# Substitutions in a minibinder against an EthD family reductase

The target is an EthD family reductase, or possibly one domain of it, from unclassified Cyanobacteriota.

Target sequence: MTVSFFAIYKVPADKAVFDAHYFGTHRQLAQAIPGLLDYRINRVVASQMGESDLHMIVELVFESHSALKAAMASPQAKVAAQDVLKFGGEVVRFYVTEPASGPVI

Starting binder sequence: QKKKKKKKKDENEEFYEAALEIFKEFLEDFYEKYKKIKKKNKNNPEESKEELKKLKKEFKKLVKLYVFLFSLDV

Computed backbone of the complex, before any changes:
Amino acid sequence: MTVSFFAIYKVPADKAVFDAHYFGTHRQLAQAIPGLLDYRINRVVASQMGESDLHMIVELVFESHSALKAAMASPQAKVAAQDVLKFGGEVVRFYVTEPASGPVI
Amino acid sequence: QKKKKKKKKDENEEFYEAALEIFKEFLEDFYEKYKKIKKKNKNNPEESKEELKKLKKEFKKLVKLYVFLFSLDV
């Protein structure tokens, strides 16, 4: 079963500055993380109740928990983590998820 | 069973060795930045205070993220 590492960003002080750094620098660092099966970047463009408190929802997909752990121990993940905490540390939250297949745990 | 245990054991050893190196690098990077801030602001302790506060905050978040990641059971 795949495992996903999510980085979910609240609205930063300046969206344009955030996006310029994310797409100009951070994306390249994240793409270098070993074992990455997929890398999904979703900009939040609408919310039901007016302006969203979230700006961007990012998912890194790995083959397994072991693959995620190995990836996060890599020098490439270290560089990416240091970068995200510099430009986005005030607005980012991290989650690890598994595919949900039913009501059983 | 032996195959699974052998693979998991070898991967775990490599994983913990890499984790140790990463935390060492985090501490070294923190210390170098701390020294830089102290040198830069010898004559401006209030600015040193603010820079150190930011540095500590970033370091805490980085360590918390990696403690979380390395504490996950597989």
């Amino acid at each position: 079963m795949t495992v996903s590492f999510f980085a979910i960003y609240k609205v930063p002080a300046d969206k344009a500055v955030f996006d310029a750094h994310y797409f100009g620098t951070h994306r390249q660092l994240a793409q270098a993380i070993p074992g990455l099966l997929d890398y999904r970047i979703n900009r939040v463009v609408a919310s039901q109740m007016g302006e969203s408190d979230l700006h961007m929802i990012v998912e890194l997909v790995f083959e397994s928990h072991s693959a995620l752990k190995a990836a996060m121990a890599s020098p490439q993940a270290k560089v990416a983590a240091q970068d995200v905490l510099k430009f986005g540390g005030e607005v980012v939250r991290f989650y690890v998820t598994e595919p949900a297949s039913g009501p059983v745990i | 069973q032996k195959k699974k245990k052998k693979k998991k054991k070898d991967e775990n050893e490599e994983f913990y060795e890499a984790a140790l190196e990463i935390f060492k690098e985090f501490l070294e990077d923190f210390y170098e930045k701390y020294k830089k801030i102290k040198k830069k602001n010898k004559n401006n302790p209030e600015e040193s205070k603010e820079e150190l506060k930011k540095l500590k905050k970033e370091f805490k978040k980085l360590v918390k993220l990696y403690v979380f990641l390395f504490s996950l059971d597989v």

All structures and outcomes here are computed predictions of the interface, and none was tested by experiment.

## Along the target's helix from K78 to K86

The first mutant was D29S/L62F. Binder D29, in helix 2, only grazed target Q82, while L62, in helix 3, lay against target A81, Q82 and L85. Predicted affinity decreased sharply relative to the starting design, which remained the parent. The mutant could not be placed reliably on the target. A phenyl ring may be too bulky for the space leucine filled, although the serine could have contributed.

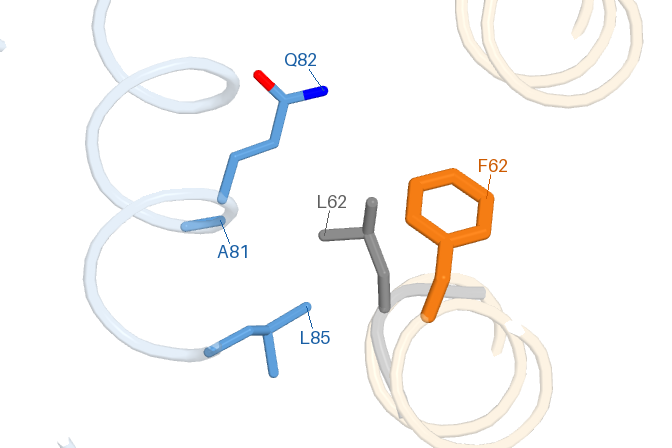
L62F beside target A81, Q82 and L85, with the old side chain in gray, the new one in orange and target residues in blue. In every panel, a dashed line is a polar contact in that particular model; the discussion ignores those that don't recur across predictions.

E25K/E58K reversed two charges. Binder E25 formed a salt bridge with target K78, and E58 brushed target L85 and K86. This mutant scored far below the parent and was dropped. No dependable binding mode emerged, plausibly because each new lysine would face a target lysine and be repelled.

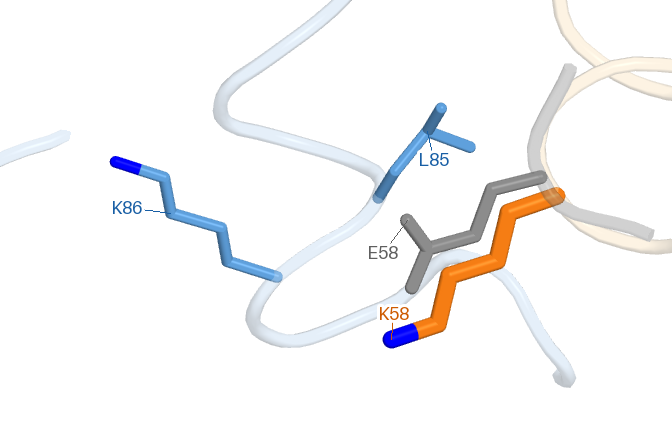
E58K with target L85 and K86.

F26Y added a hydroxyl to a binder ring that rested against target K78. The modelled interaction got weaker, so the phenylalanine stayed. The mutant's position on the target was uncertain, but because the substitution came alone, the cost belongs to the hydroxyl. There may be no room for it, or no partner to replace the water it would shed.

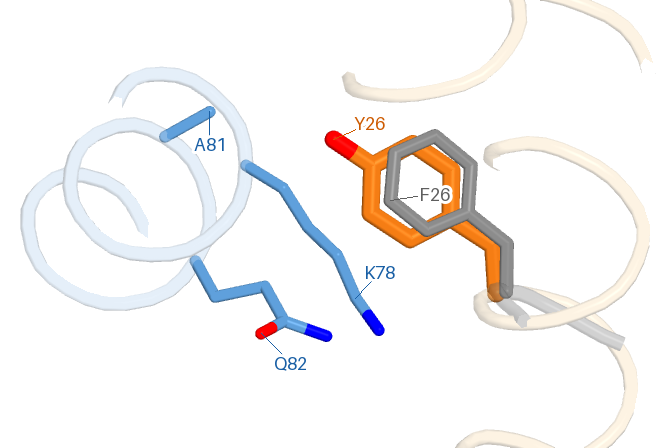
F26Y with target K78, A81 and Q82.

E25Q/D29H replaced two acids in binder helix 2, the one bridging to target K78 and the one skimming target Q82. The pair was predicted to destabilize the complex severely and was discarded. No trustworthy arrangement was found. Removing both negative charges near K78 is one possible cause, and a poorly fitting histidine is another.

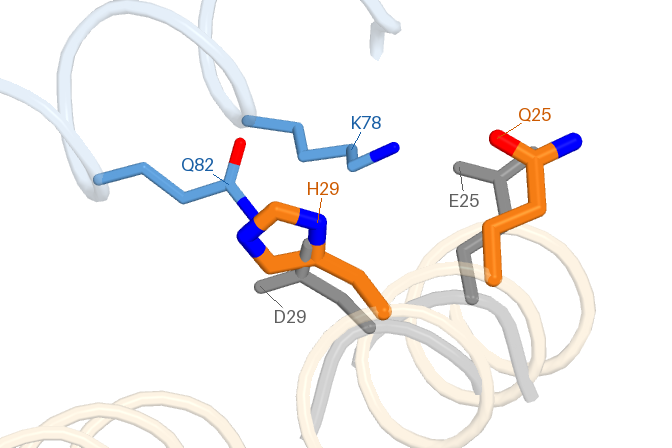
E25Q/D29H laid onto the parent's pose, with target K78 and Q82.

In E11S/D29P, binder E11 was a loop residue without a lasting target contact, and D29 again had only its light touch on target Q82. Predicted affinity decreased steeply, leaving the parent in place. The model settled on no clear complex. Proline is the likelier cause, since it lacks a backbone NH and could distort helix 2.

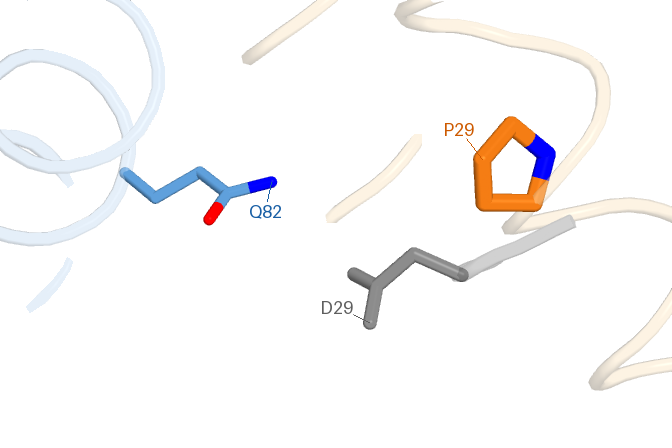
D29P with target Q82.

## The binder's tail and the edges of the interface

E58F/V74I changed binder E58, at the fringe of target L85 and K86, and the terminal V74, which leaned on target H65 and K69. The mutant scored about level with the parent and was not adopted. F58 spread across target Q82, L85 and K86, while I74 kept H65 but lost K69. Either the two effects offset each other or neither mattered much.

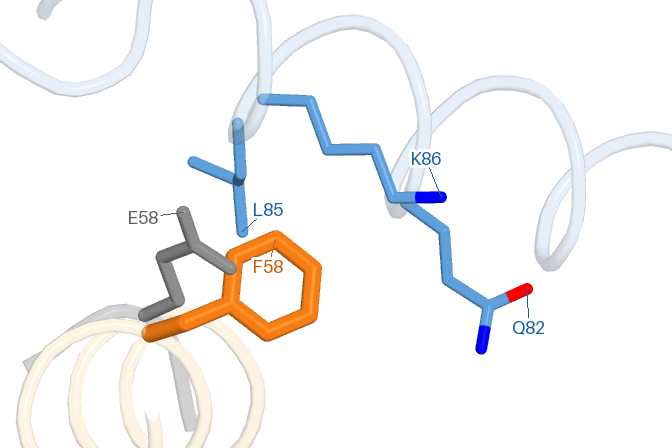
E58F with target Q82, L85 and K86.

K33E/V74N combined a charge reversal at binder K33, which had no persistent target contact, with another replacement of the valine beside target H65 and K69. Predicted affinity increased, and this mutant became the parent. N74 stayed against H65, E33 made no regular contact, and binder D29 gained a salt bridge with target K78. Asparagine may suit the polar surroundings of the tail, or the reduced positive charge may ease the approach to the target's lysines. The two cannot be separated here.

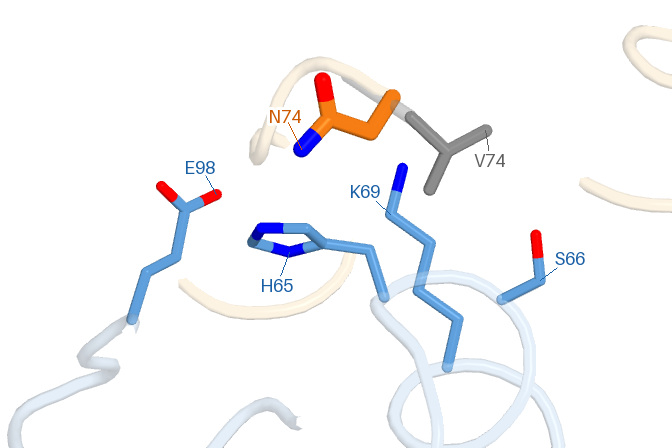
V74N with target H65, S66, K69 and E98.

L72I/D73I altered the adjoining tail residues. Binder L72 lay against target V96 and hydrogen-bonded through its backbone to target K69, which D73 scarcely reached. The modelled interaction got weaker, and both substitutions were left behind. I72 retained V96 and I73 met K69, but the backbone hydrogen bond disappeared. Consecutive β-branched residues may have restricted the tail's shape, and losing an acid near K69 may have added to the cost.

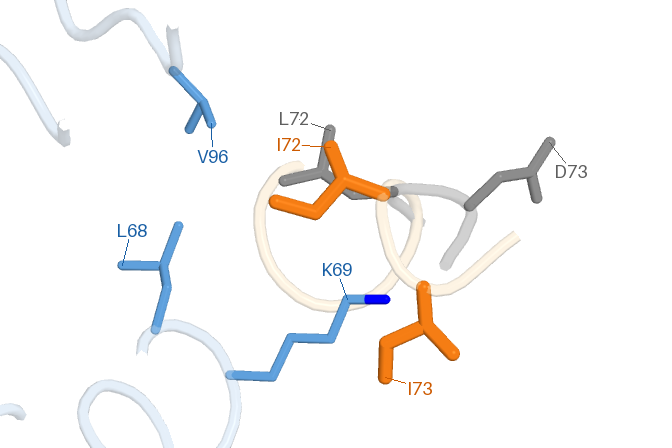
L72I/D73I with target L68, K69 and V96.

## Where binder helices 2 and 3 meet the target

E25Q was then tested alone, neutralizing the binder's glutamate that paired with target K78. Predicted affinity was essentially unchanged, and the parent kept E25. Q25 still lay along K78 without the salt bridge, and binder F26 picked up target Q82. That bridge therefore seemed dispensable in this parent, perhaps because binder D29 now also paired with K78. The earlier E25Q/D29H mutant had offered no such backup.

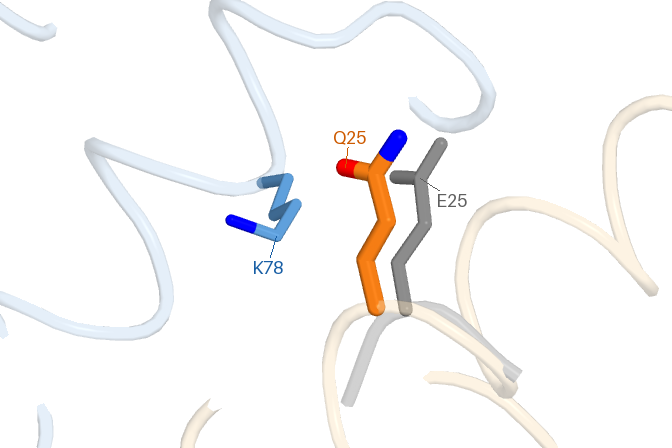
E25Q with target K78.

E58M/L62K/L72A changed binder E58, now resting on target K86; L62, seated against target A81, Q82 and L85; and L72, the tail's link to target K69 and V96. The mutant scored far below the parent and went no further. Its placement was unresolved. Lysine would put a charge into a largely nonpolar contact and alanine would cover less of V96, so either could explain the result.

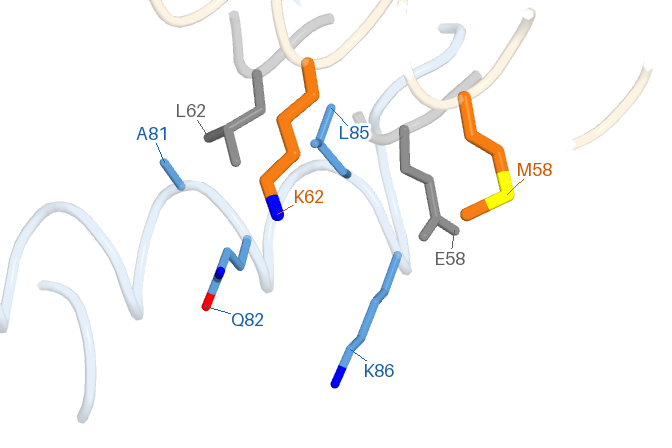
L62K and E58M with target A81, Q82, L85 and K86.

In L65I/N74S, binder L65 contacted the target's strand residues F5 and F94, and N74 sat against target H65. Predicted affinity decreased greatly, so neither substitution was kept. No convincing complex was obtained. Isoleucine branches closer to the backbone than leucine and might fit the aromatic rings poorly, but the shorter serine at the tail could share responsibility.

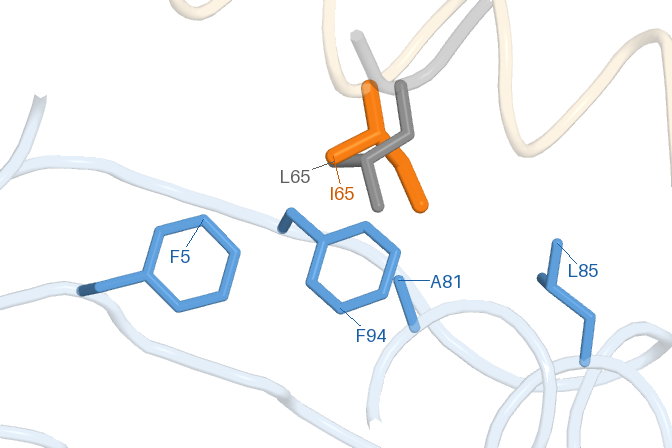
L65I with target F5, A81, L85 and F94.

E58M/L62N/F70Y returned to binder E58, on target K86, and L62, on target A81, Q82 and L85, and added F70, which only just reached target A73. The combination was predicted to destabilize the complex strongly and was set aside. It too lacked a well-defined binding mode. Phenylalanine, lysine and asparagine at position 62 had now each accompanied a large decline. That suggests a need for a medium-sized aliphatic side chain, though none was tested alone.

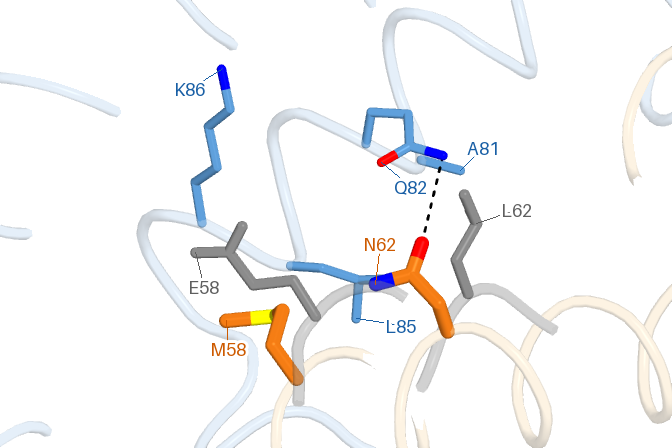
L62N and E58M with target A81, Q82, L85 and K86.

I22W/K54D enlarged binder I22, which touched target A73 and K78, and reversed the charge of K54, which made no consistent contact. The modelled interaction got much weaker, and the parent stood. With no reliable structure to inspect, the simplest inference is that tryptophan was too large to sit against the target's helices, although aspartate could also have unsettled binder helix 3.

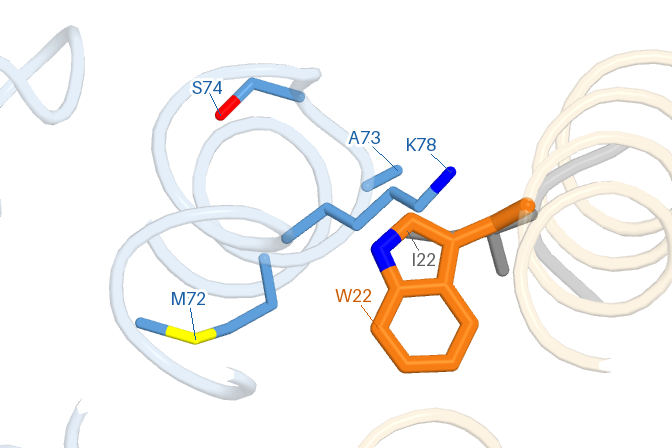
I22W with target M72, A73, S74 and K78.

## Around target F5, K69 and M72, and the polar rim

L69I changed only the branching of a binder side chain that contacted target F5 and M72. It was predicted to stabilize the complex and was carried forward. I69 kept those partners and added target L68 and K69. Binder L65 and F70 also gained contact with M72, and Y66 made a hydrogen bond to the backbone of target K78. The new shape apparently let this stretch of helix 3 settle more closely, with no change in side-chain size.

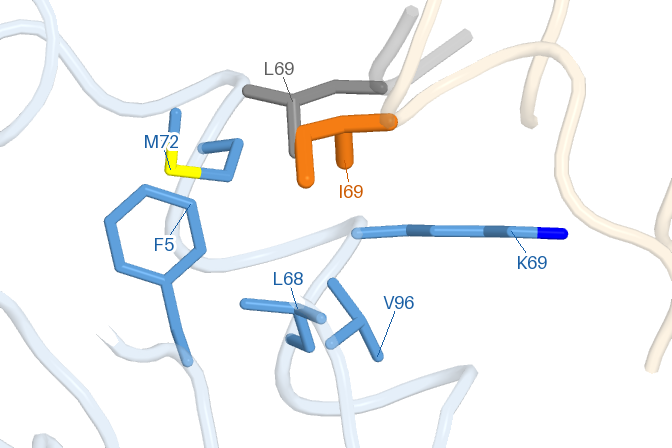
L69I with target F5, L68, K69, M72 and V96.

F15D/K61Q altered opposite sides of the interface. Binder F15 rested on target K69. Binder K61 lay against target L85 and G89, hydrogen-bonded to the G89 backbone and formed a salt bridge with target E90. The mutant scored above the parent and replaced it. D15 stayed against K69 and added a salt bridge, while Q61 preserved the L85 and G89 interactions but gave up the bridge to E90. Binder Y66 lost its bond to the K78 backbone. Pairing an acid with K69 is a plausible source of the gain, but the substitutions were not tested separately.

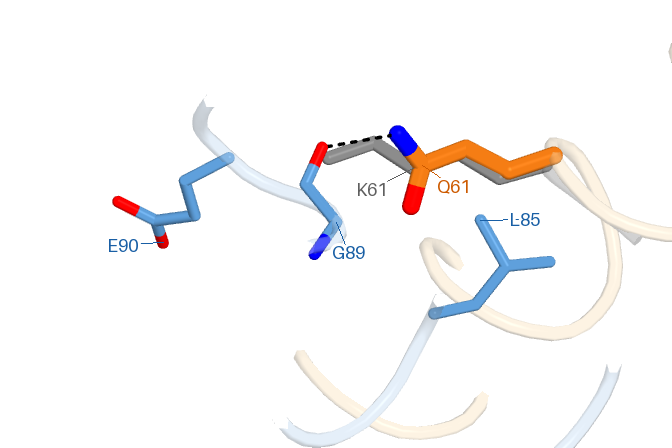
K61Q with target L85, G89 and E90.

I69M/N74I replaced binder I69, nestled against target F5, L68 and M72, and N74, which in this parent hydrogen-bonded to target K69. Predicted affinity decreased, and the parent was retained. M69 kept those neighbors and also reached target V96, whereas I74 held no stable contact. The lost hydrogen bond or methionine's greater flexibility may have outweighed the wider nonpolar contact.

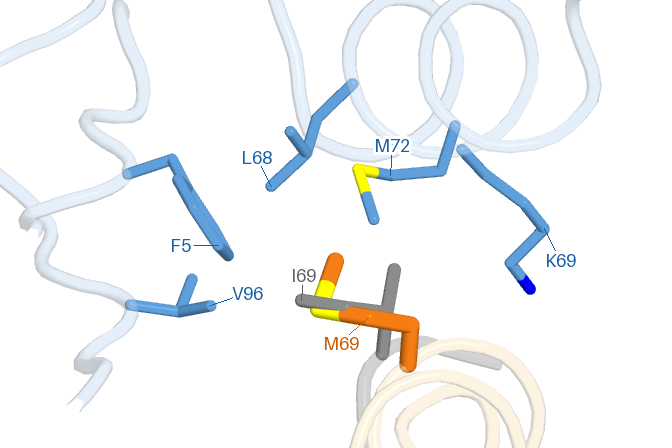
I69M with target F5, L68, K69, M72 and V96.

In K3L/D29Q/Y31K, only binder D29 had regular target partners, a salt bridge with K78 and a hydrogen bond to Q82. The modelled interaction got stronger, and all three substitutions entered the parent. Q29 kept the bond to Q82 without the salt bridge, while L3 and K31 made no lasting target contact. Binder E25 gained contact along K78, and F70 lost target A73. These contacts do not clearly explain the gain. Glutamine favors helices more than aspartate does, so an effect on the binder's own fold is possible.

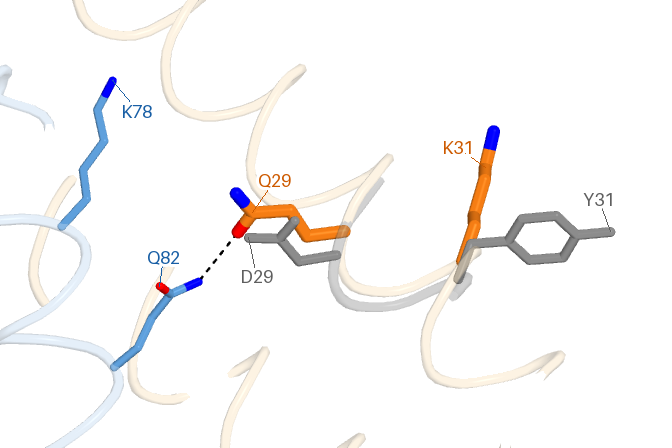
D29Q and Y31K with target K78 and Q82.

K57V/F68Y/F70H changed binder K57, which bridged to target E90; F68, which lay on target Y95 and V96; and F70, now against target K69. This mutant scored far below the parent and was not retained. Its position on the target could not be established. It removed the remaining salt bridge to E90 and made both rings more polar, and any of these changes might have been costly.

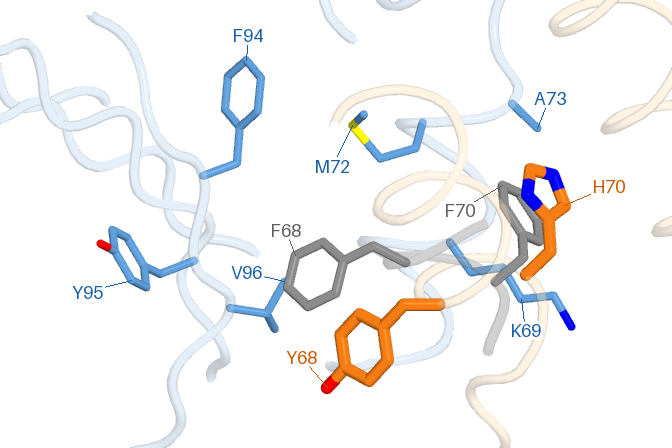
F70H and F68Y with target K69, M72, A73, F94, Y95 and V96.

## What this target wants from a binder

The best design carried K3L/F15D/D29Q/Y31K/K33E/K61Q/L69I/V74N. It scored far above the starting design, and its interface was predicted with confidence.

Final binder sequence: QKLKKKKKKDENEEDYEAALEIFKEFLEQFKEEYKKIKKKNKNNPEESKEELKKLKKEFKQLVKLYVFIFSLDN

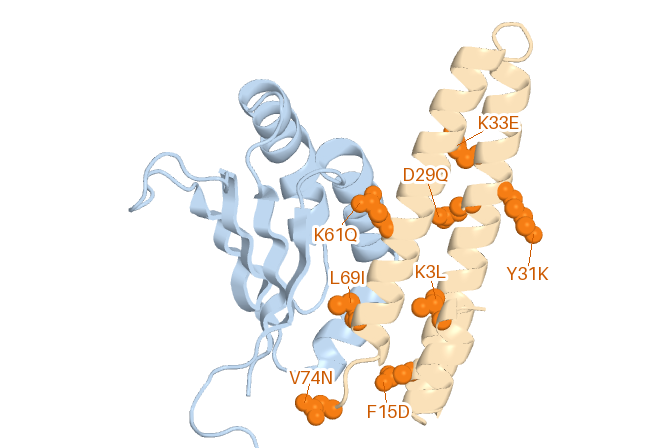
The whole final complex, with the target in pale blue, the binder in pale orange and side chains that differ from the start as orange spheres.

The predictions favor a closely fitted nonpolar core on binder helix 3. L62 meets target A81, Q82 and L85, L65 meets target F5, M72 and F94, and I69 meets target F5, L68 and M72. Isoleucine at 69 has the clearest support, because it was tested alone. Binder F68 covers target Y95 and V96, and Y66, never varied, hydrogen-bonds to the target M72 backbone. On helix 2, binder I22 and F26 lie against target K78, with phenylalanine preferred to tyrosine at 26.

Around that core, the predictions favor complementary polar residues. Binder D15, E25 and E58 pair with target K69, K78 and K86, respectively, and binder K57 pairs with target E90. Neutral amides can also serve: binder Q29 bonds to target Q82, Q61 to the target G89 backbone, and N74, in the final model, to target E98. The tail appears to need L72, with its contact to target V96 and its backbone bond to target K69.

The predictions argue against lysines facing the target's lysines, proline within helix 2, and bulkier or more polar replacements in the core, although most of that evidence comes from combined substitutions. Extra nonpolar contact at positions 58, 69 or 73 did not guarantee higher predicted affinity.